Biochemist: The target is the Transcriptional regulator TetR C-terminal Firmicutes type domain-containing protein from Lactobacillaceae.

Target sequence: MFHVKRDKRSQASAALVVSGLYQCLEEKAFDKITIADIQSVSSVGRATFYRLFDRLSDVLAYECNNVIDHFVQSNALINANDQFTVFFTDWMTHDVLLETLMTSGNSELLYFAFREHADELGRLLSPKVELSSYELDFFINIATSALIASLDTWVKHDRQETPNQLATMMRVTLRTVNESLNG

Starting minibinder sequence: SESEEQFKVLASITKKLADKTKNPEMKEELEGLYKVAKKLAEKAKKGGLSPEDSRALPIIIFFIIFSYRFDQ

Structure prediction before any mutation:
Amino acid sequence: MFHVKRDKRSQASAALVVSGLYQCLEEKAFDKITIADIQSVSSVGRATFYRLFDRLSDVLAYECNNVIDHFVQSNALINANDQFTVFFTDWMTHDVLLETLMTSGNSELLYFAFREHADELGRLLSPKVELSSYELDFFINIATSALIASLDTWVKHDRQETPNQLATMMRVTLRTVNESLNG
Amino acid sequence: SESEEQFKVLASITKKLADKTKNPEMKEELEGLYKVAKKLAEKAKKGGLSPEDSRALPIIIFFIIFSYRFDQ
């Protein structure tokens, strides 16, 4: 669990730790990185590290939370003509984090970050129609799982598909399913 | 089943969106999604879905999330 307070010093120290983690990831897999490695590149002392984070994976959880906060607050999806492309293009700017989460067995940290923002994501992602609380609960849970699963699949394909190719594949899949239902 | 309920909810949502939407092309697309979701709910009730059928769930959700924010 991370304990980063809102004061400038805590935020600055946490940012140095996150930057240090990204530097270490350039040279080693996440499971090979130690707190000492991060101290070496970040200049954040051990006592300061443990004041902010209980363990190394809590740095990933903190960064997931930051990425989701930015996503929700940027409103980049509002007024975009192709929000699908905007979503995947935005996640390309976080490619190291995404790959680390999916390849180190830490993908659940992203799920927890989405769940921590469920109210904001519900407002942002839900359709502009009247939904019962039952319908909204199903929608948010399915949407969260679908978003994470698609990012995981995309990472496993080395992010080769463009957003337009992903949309085309999805339309073809729906067409195939619809045709099988009519047979 | 859980799959049946999931597709029933998506059918309800797509129907509500189709009724609200004024753009004719978007309305036609939403009605198509509604029909697919409704049929998949019935298939789930009767004996289970193929793996390909089950992939429709996240795809319908993506179209709900991303297609209809432009209708403003």

Structural biologist: Every structure we discuss, and every gain, loss or neutral effect, is computed rather than measured.

Biochemist: What does K16Y/E29D do to the binder?

Structural biologist: It is expected to reduce affinity greatly, so the starting design remains our reference, the best so far. There, K16 in helix 1 touches target V129, hydrogen-bonds to the E130 backbone and forms a salt bridge with E135, while binder E29 in helix 2 pairs with target R171. The mutant cannot be placed reliably. Tyrosine lacks the charge and aspartate has less reach, so either could be responsible.

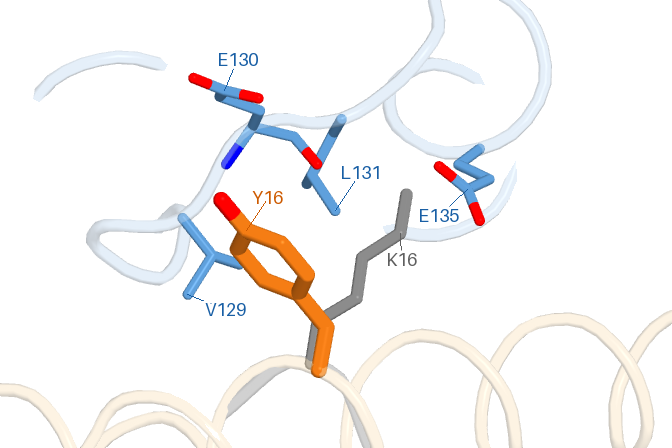
K16Y overlaid on the reference pose near target V129, E130 and E135, with the old side chain gray, the new orange and target residues blue. These views use one predicted model apiece and draw its polar contacts as dashes; only those that persist from model to model count as bonds in the text.

Biochemist: What about Q6R, in helix 1?

Structural biologist: Predicted affinity is essentially unchanged, and the reference stays. Arginine lies against target F138 and I142 as glutamine does, apparently adding nothing through its charge.

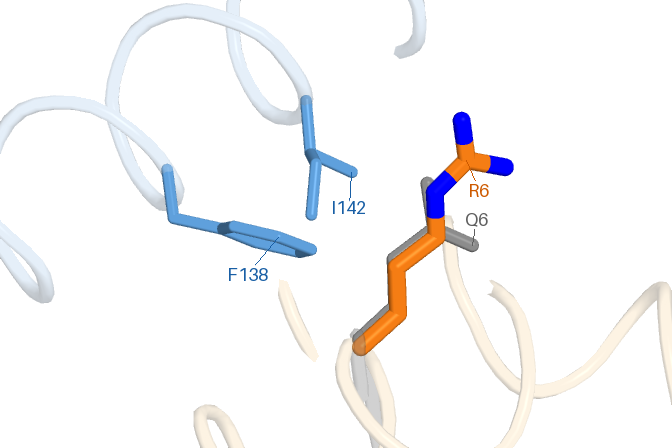
Q6R beside target F138 and I142.

Biochemist: How does K16R/I65V fare?

Structural biologist: It is a poorer predicted binder, with no dependable binding geometry. Arginine keeps the charge but may fit target E135 and the E130 backbone less well. In helix 3, valine shortens a side chain that rests on target F139. I cannot separate the two effects.

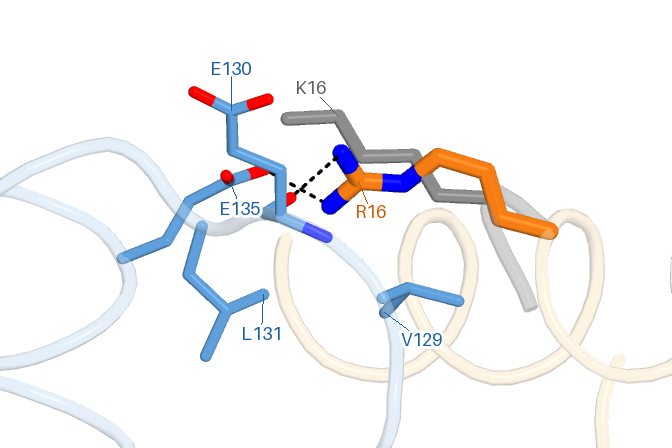
K16R with target V129, E130, L131 and E135.

Biochemist: And F66M, in helix 3?

Structural biologist: It performs comparably in silico and is not adopted. Phenylalanine nestles among target L77, Q83, F84, F87 and L147, whereas methionine keeps only F84. Other contacts come and go, and gains such as binder L10 against target I142 may compensate.

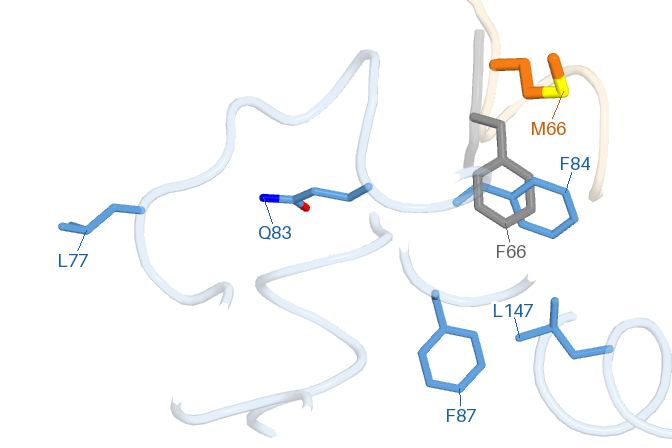
F66M with target L77, Q83, F84, F87 and L147.

Biochemist: What happens with K16D/F63Q?

Structural biologist: Predicted affinity is far lower, and the mutant's placement is uncertain. Aspartate would put a negative charge near target E135, where lysine supplies a positive one. Glutamine also removes the helix 3 ring that leans on target R171, so both substitutions may contribute.

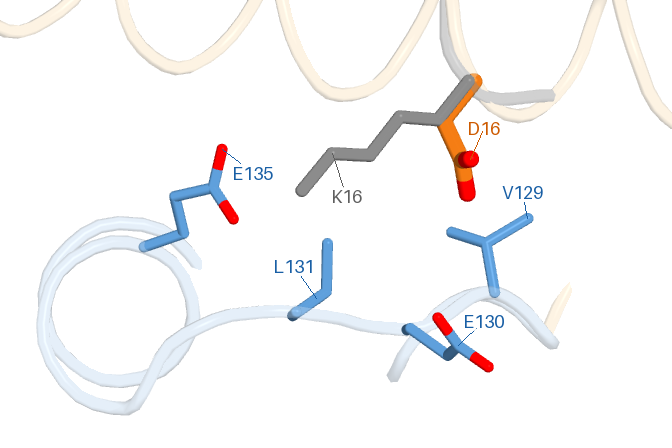
K16D superimposed on the reference pose near target V129, E130 and E135.

Biochemist: What does F66L give?

Structural biologist: Predicted affinity stays about level, so we keep the reference. Leucine only grazes target Q83 and F84, giving up the ring's broader packing. As with methionine, this suggests the ring is dispensable when nothing else is substituted.

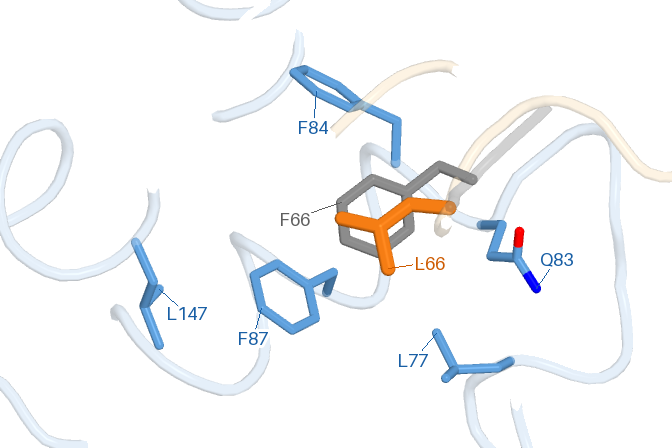
F66L with target L77, Q83, F84, F87 and L147.

Biochemist: How about I61Y/R69F, both in helix 3?

Structural biologist: The modelled interface deteriorates sharply, leaving no trustworthy arrangement. In the reference, I61 sits among target F139, I142 and A143, and binder R69 contacts target Q83, L124 and L125, hydrogen-bonding to the L124 backbone. Tyrosine may crowd its site, and a phenylalanine side chain cannot make that bond, but neither cause is isolated.

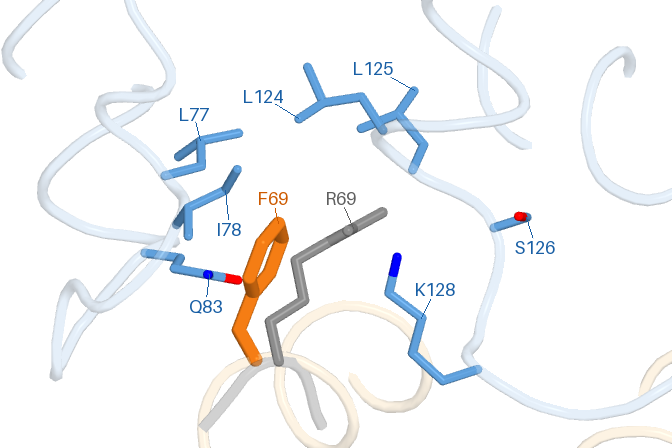
R69F overlaid on the reference pose near target Q83, L124, L125 and K128.

Biochemist: And the F66M/R69M mutant?

Structural biologist: It underperforms badly in silico, and its contacts cannot be assigned with confidence. The original side chains are about a helical turn apart and both touch target Q83. Since F66M alone is neutral, the loss could reflect either R69M or the combination.

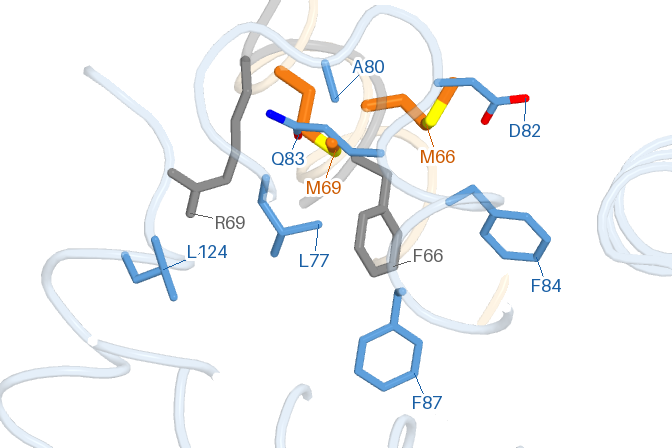
F66M/R69M laid onto the reference pose near target Q83, F84, F87 and L124.

Biochemist: What is the effect of R69E/Q72N?

Structural biologist: It is a comparable predicted binder and is not carried forward. Glutamate gives up arginine's packing and its proximity to the like-charged target K128, but meets another like charge in target D82. Binder position 72, in the terminal loop, makes no steady contact either way. The contacts do not readily explain this tolerance.

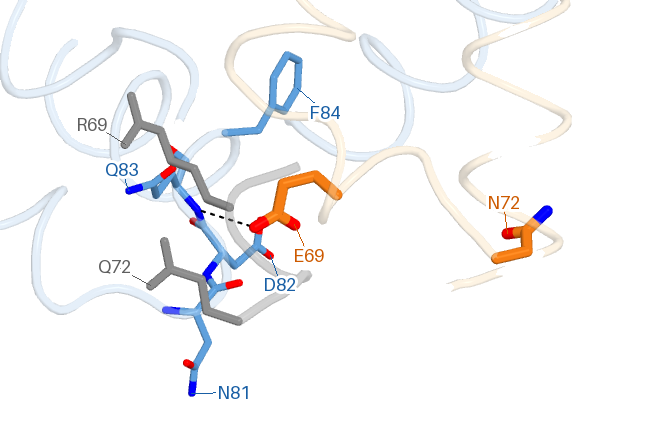
R69E/Q72N near target N81, D82, Q83 and F84, with the old binder laid onto the new pose.

Biochemist: What does A56M do, in helix 3?

Structural biologist: It is expected to leave affinity much as it is, so the reference stands. Alanine hardly reaches target L174 and V177, while the longer methionine settles against V177. Nearby, binder K39 trades its hydrogen bond to target N182 for one to the L181 backbone. The added packing seems to bring no net benefit.

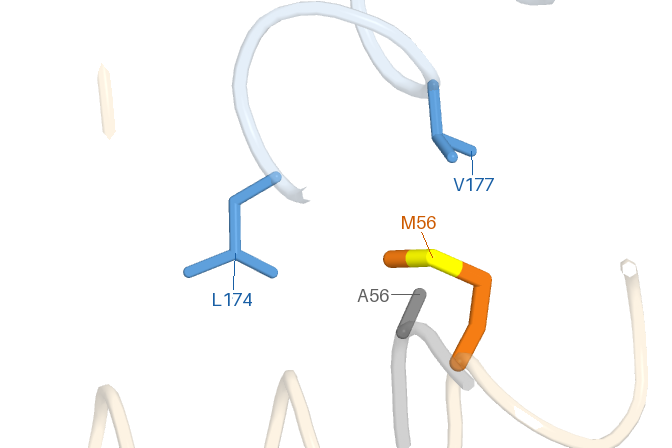
A56M beside target L174 and V177.

Biochemist: How does Q6L compare?

Structural biologist: Predicted affinity is lower, with no well-defined complex. Leucine might seem suited to glutamine's hydrophobic neighbours, target F138 and I142. Given that arginine is tolerated, this position may prefer a flexible chain with a polar tip, though the contacts do not establish that.

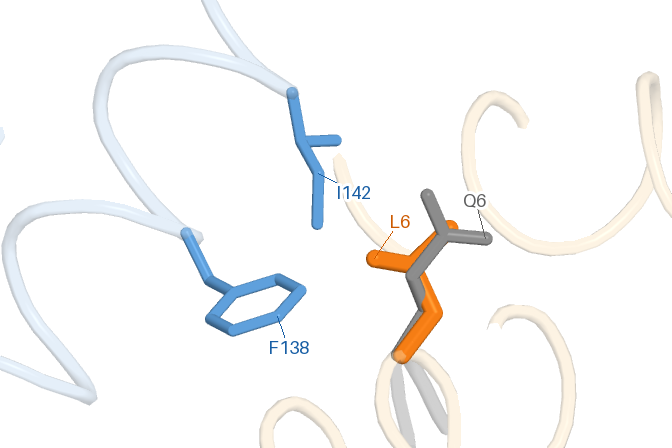
Q6L beside target F138 and I142.

Biochemist: And L57F/F66L?

Structural biologist: It is a much poorer predicted binder, and where it sits is unclear. In the reference, L57 in helix 3 rests on target I142. Because F66L alone is neutral, I suspect that a ring is too bulky at position 57, or that the two substitutions are incompatible.

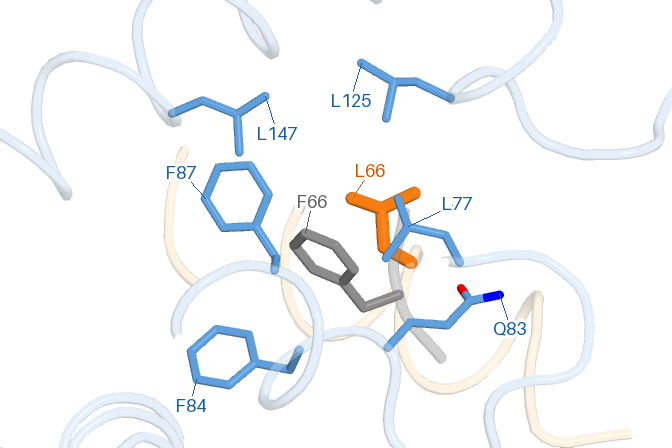
F66L overlaid on the reference pose near target L77, Q83, F84, F87 and L147.

Biochemist: What about R69M by itself?

Structural biologist: It is expected to enhance affinity, and this mutant becomes the reference. Arginine lies against target Q83, L124 and L125, close to the positive K128. Methionine instead meets L125, S126 and F139, and its backbone hydrogen-bonds to K128. The binder also shifts, bringing its I59 onto target A146 and its F62 onto target F139 and I142, while helix 1 loses some contact with target P127 and V129.

A flexible, uncharged chain probably suits this largely hydrophobic patch. Simply removing the positive charge seems insufficient, since the mutants carrying glutamate or phenylalanine here bring no gain, although each has a second substitution. The loss with F66M/R69M now points to the combination, as neither is harmful alone.

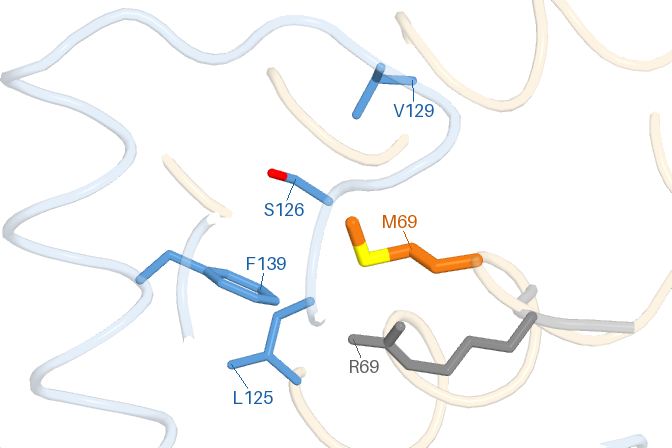
R69M near target L125, S126, V129 and F139, with the old binder laid onto the new pose.

Biochemist: How does P58A fare on that background?

Structural biologist: It underperforms in silico, so proline stays. Both residues make only glancing contact with target I142, which leaves the loss unexplained. Alanine usually suits a helix better, but proline may help set the local shape of helix 3.

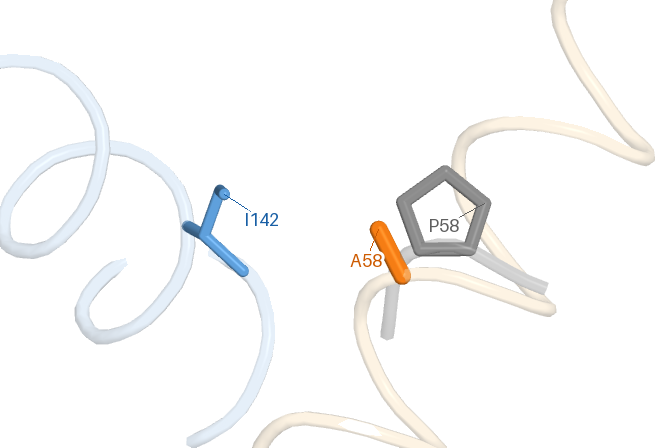
P58A beside target I142.

Biochemist: What happens with K16Y/F70M?

Structural biologist: Predicted affinity is far lower, and no reliable placement emerges. Tyrosine again removes the charge that pairs with target E135. Methionine replaces a ring in the binder's terminal loop that touches target Q83, L125 and P127. Every mutant lacking K16 so far loses ground, but always alongside another substitution, so the lysine's importance remains an inference.

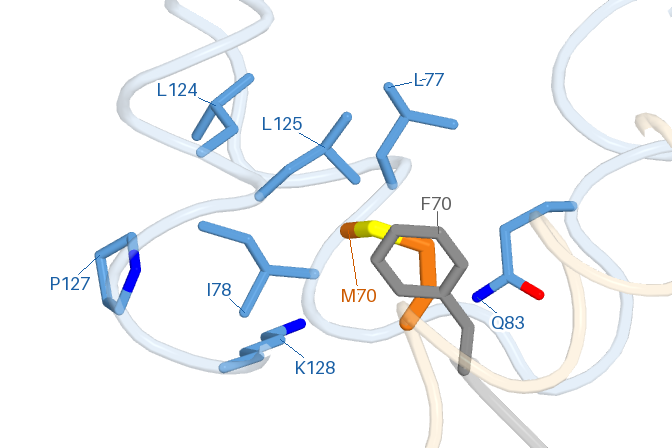
F70M near target Q83, L124, L125, P127 and K128.

Biochemist: And I60E/S67D, both in helix 3?

Structural biologist: The modelled interface improves, and both substitutions join R69M in the reference. Serine scarcely reaches target R171, whereas aspartate lies against it and forms a salt bridge. Glutamate at position 60 gives up most of isoleucine's contact with target V177. Elsewhere, binder F62 gains target F84, and binder M69 reaches target L131 and now bonds backbone to backbone with K128. The new charge pair is a plausible source of the gain, but neither substitution is seen alone.

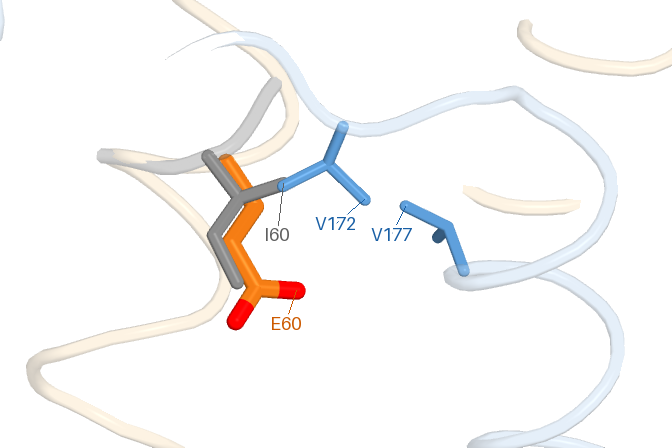
I60E with target V172 and V177.

Biochemist: What does Q6W/F70V give?

Structural biologist: It is expected to reduce affinity markedly, with the binding geometry unresolved. In the current reference, F70 spreads across target L125, S126, P127 and F139, a surface that valine is probably too small to cover. Tryptophan, meanwhile, puts a rigid, bulky group beside target F138 and I142, where leucine is already unfavorable. Either change or both could account for the loss.

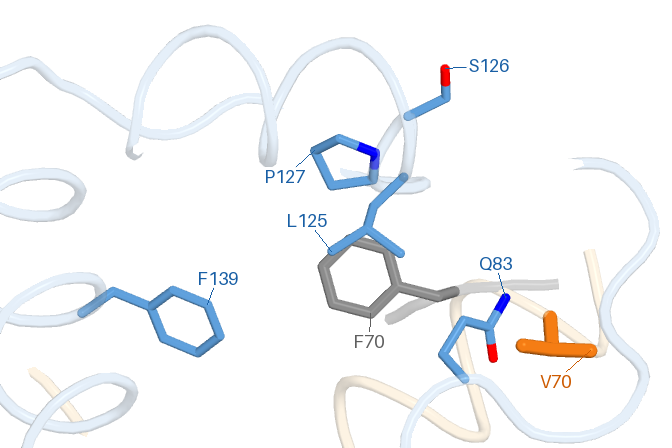
F70V superimposed on the reference pose near target L125, S126, P127 and F139.

Biochemist: How about E5M/L40A?

Structural biologist: It is a better predicted binder and becomes the reference. In helix 1, methionine gives up glutamate's hydrogen bond to target Y134 but stays against F138, whose ring may prefer a nonpolar neighbour. In helix 2, alanine still touches target L181, as leucine does. Its smaller size may let the helix settle differently, since binder V36 gains target L174, binder K39 hydrogen-bonds to target N182, and binder K43 bonds to the target's L181 backbone. I cannot divide the credit between the two substitutions.

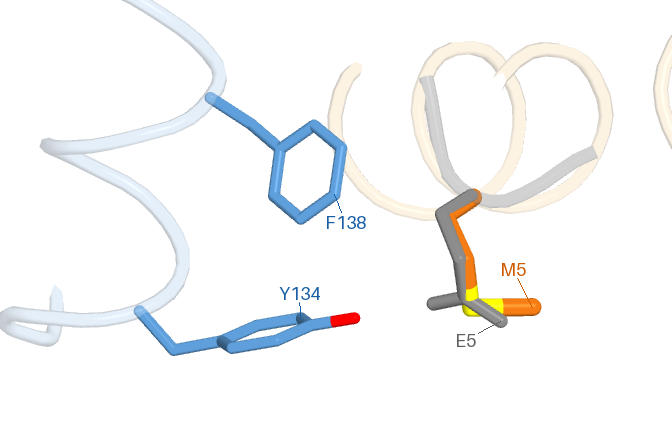
E5M beside target Y134 and F138.

Biochemist: Which design comes out best overall?

Structural biologist: The one carrying E5M/L40A/I60E/S67D/R69M. It far outperforms the starting design in silico, and its interface is predicted with confidence.

Final sequence: SESEMQFKVLASITKKLADKTKNPEMKEELEGLYKVAKKAAEKAKKGGLSPEDSRALPIEIFFIIFDYMFDQ

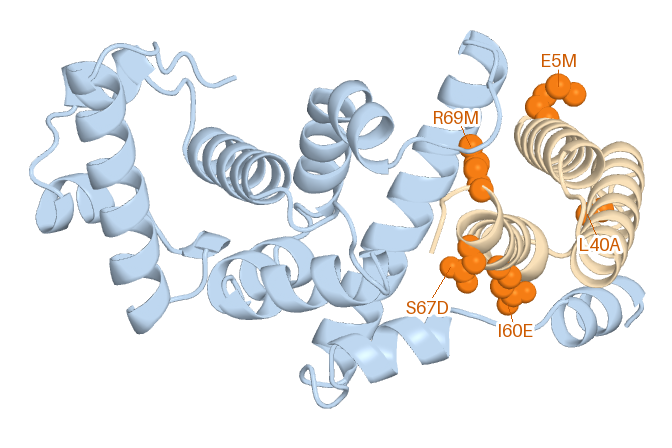
The whole final complex, with the target pale blue, the binder pale orange and the side chains that differ from the start as orange spheres.

Biochemist: So what does this target want from a binder?

Structural biologist: The predictions favor a hydrophobic centre supplied by helix 3 and the loop after it. The binder's F62, F63 and F66 rings gather around target F84, with F62 also covering F139, I142, A143 and A146, while binder I59 and I61 rest on target A146 and V177 respectively. A flexible methionine at binder position 69 and a ring at 70 fit the target's L125 to L131 stretch and F139.

Around that centre, they favor complementary charges, with binder K16 facing target E135 and binder D67 facing target R171. Helix 1 covers target F138 with M5, V9 and a polar-tipped chain at position 6, either glutamine or arginine. Helix 2 meets target L181 and N182 with a small A40 and hydrogen bonds from K39 and K43. The preferences at positions 5, 16, 40, 67 and 70 rest on paired substitutions, so they are less certain.

The predictions argue against leucine at binder position 6 and alanine at 58 and, more tentatively, against replacing K16, adding rings at 57 or 61, or removing those at 63 and 70. They also warn against assuming that effects add up, because F66M is neutral in the starting design yet is expected to reduce affinity greatly alongside R69M.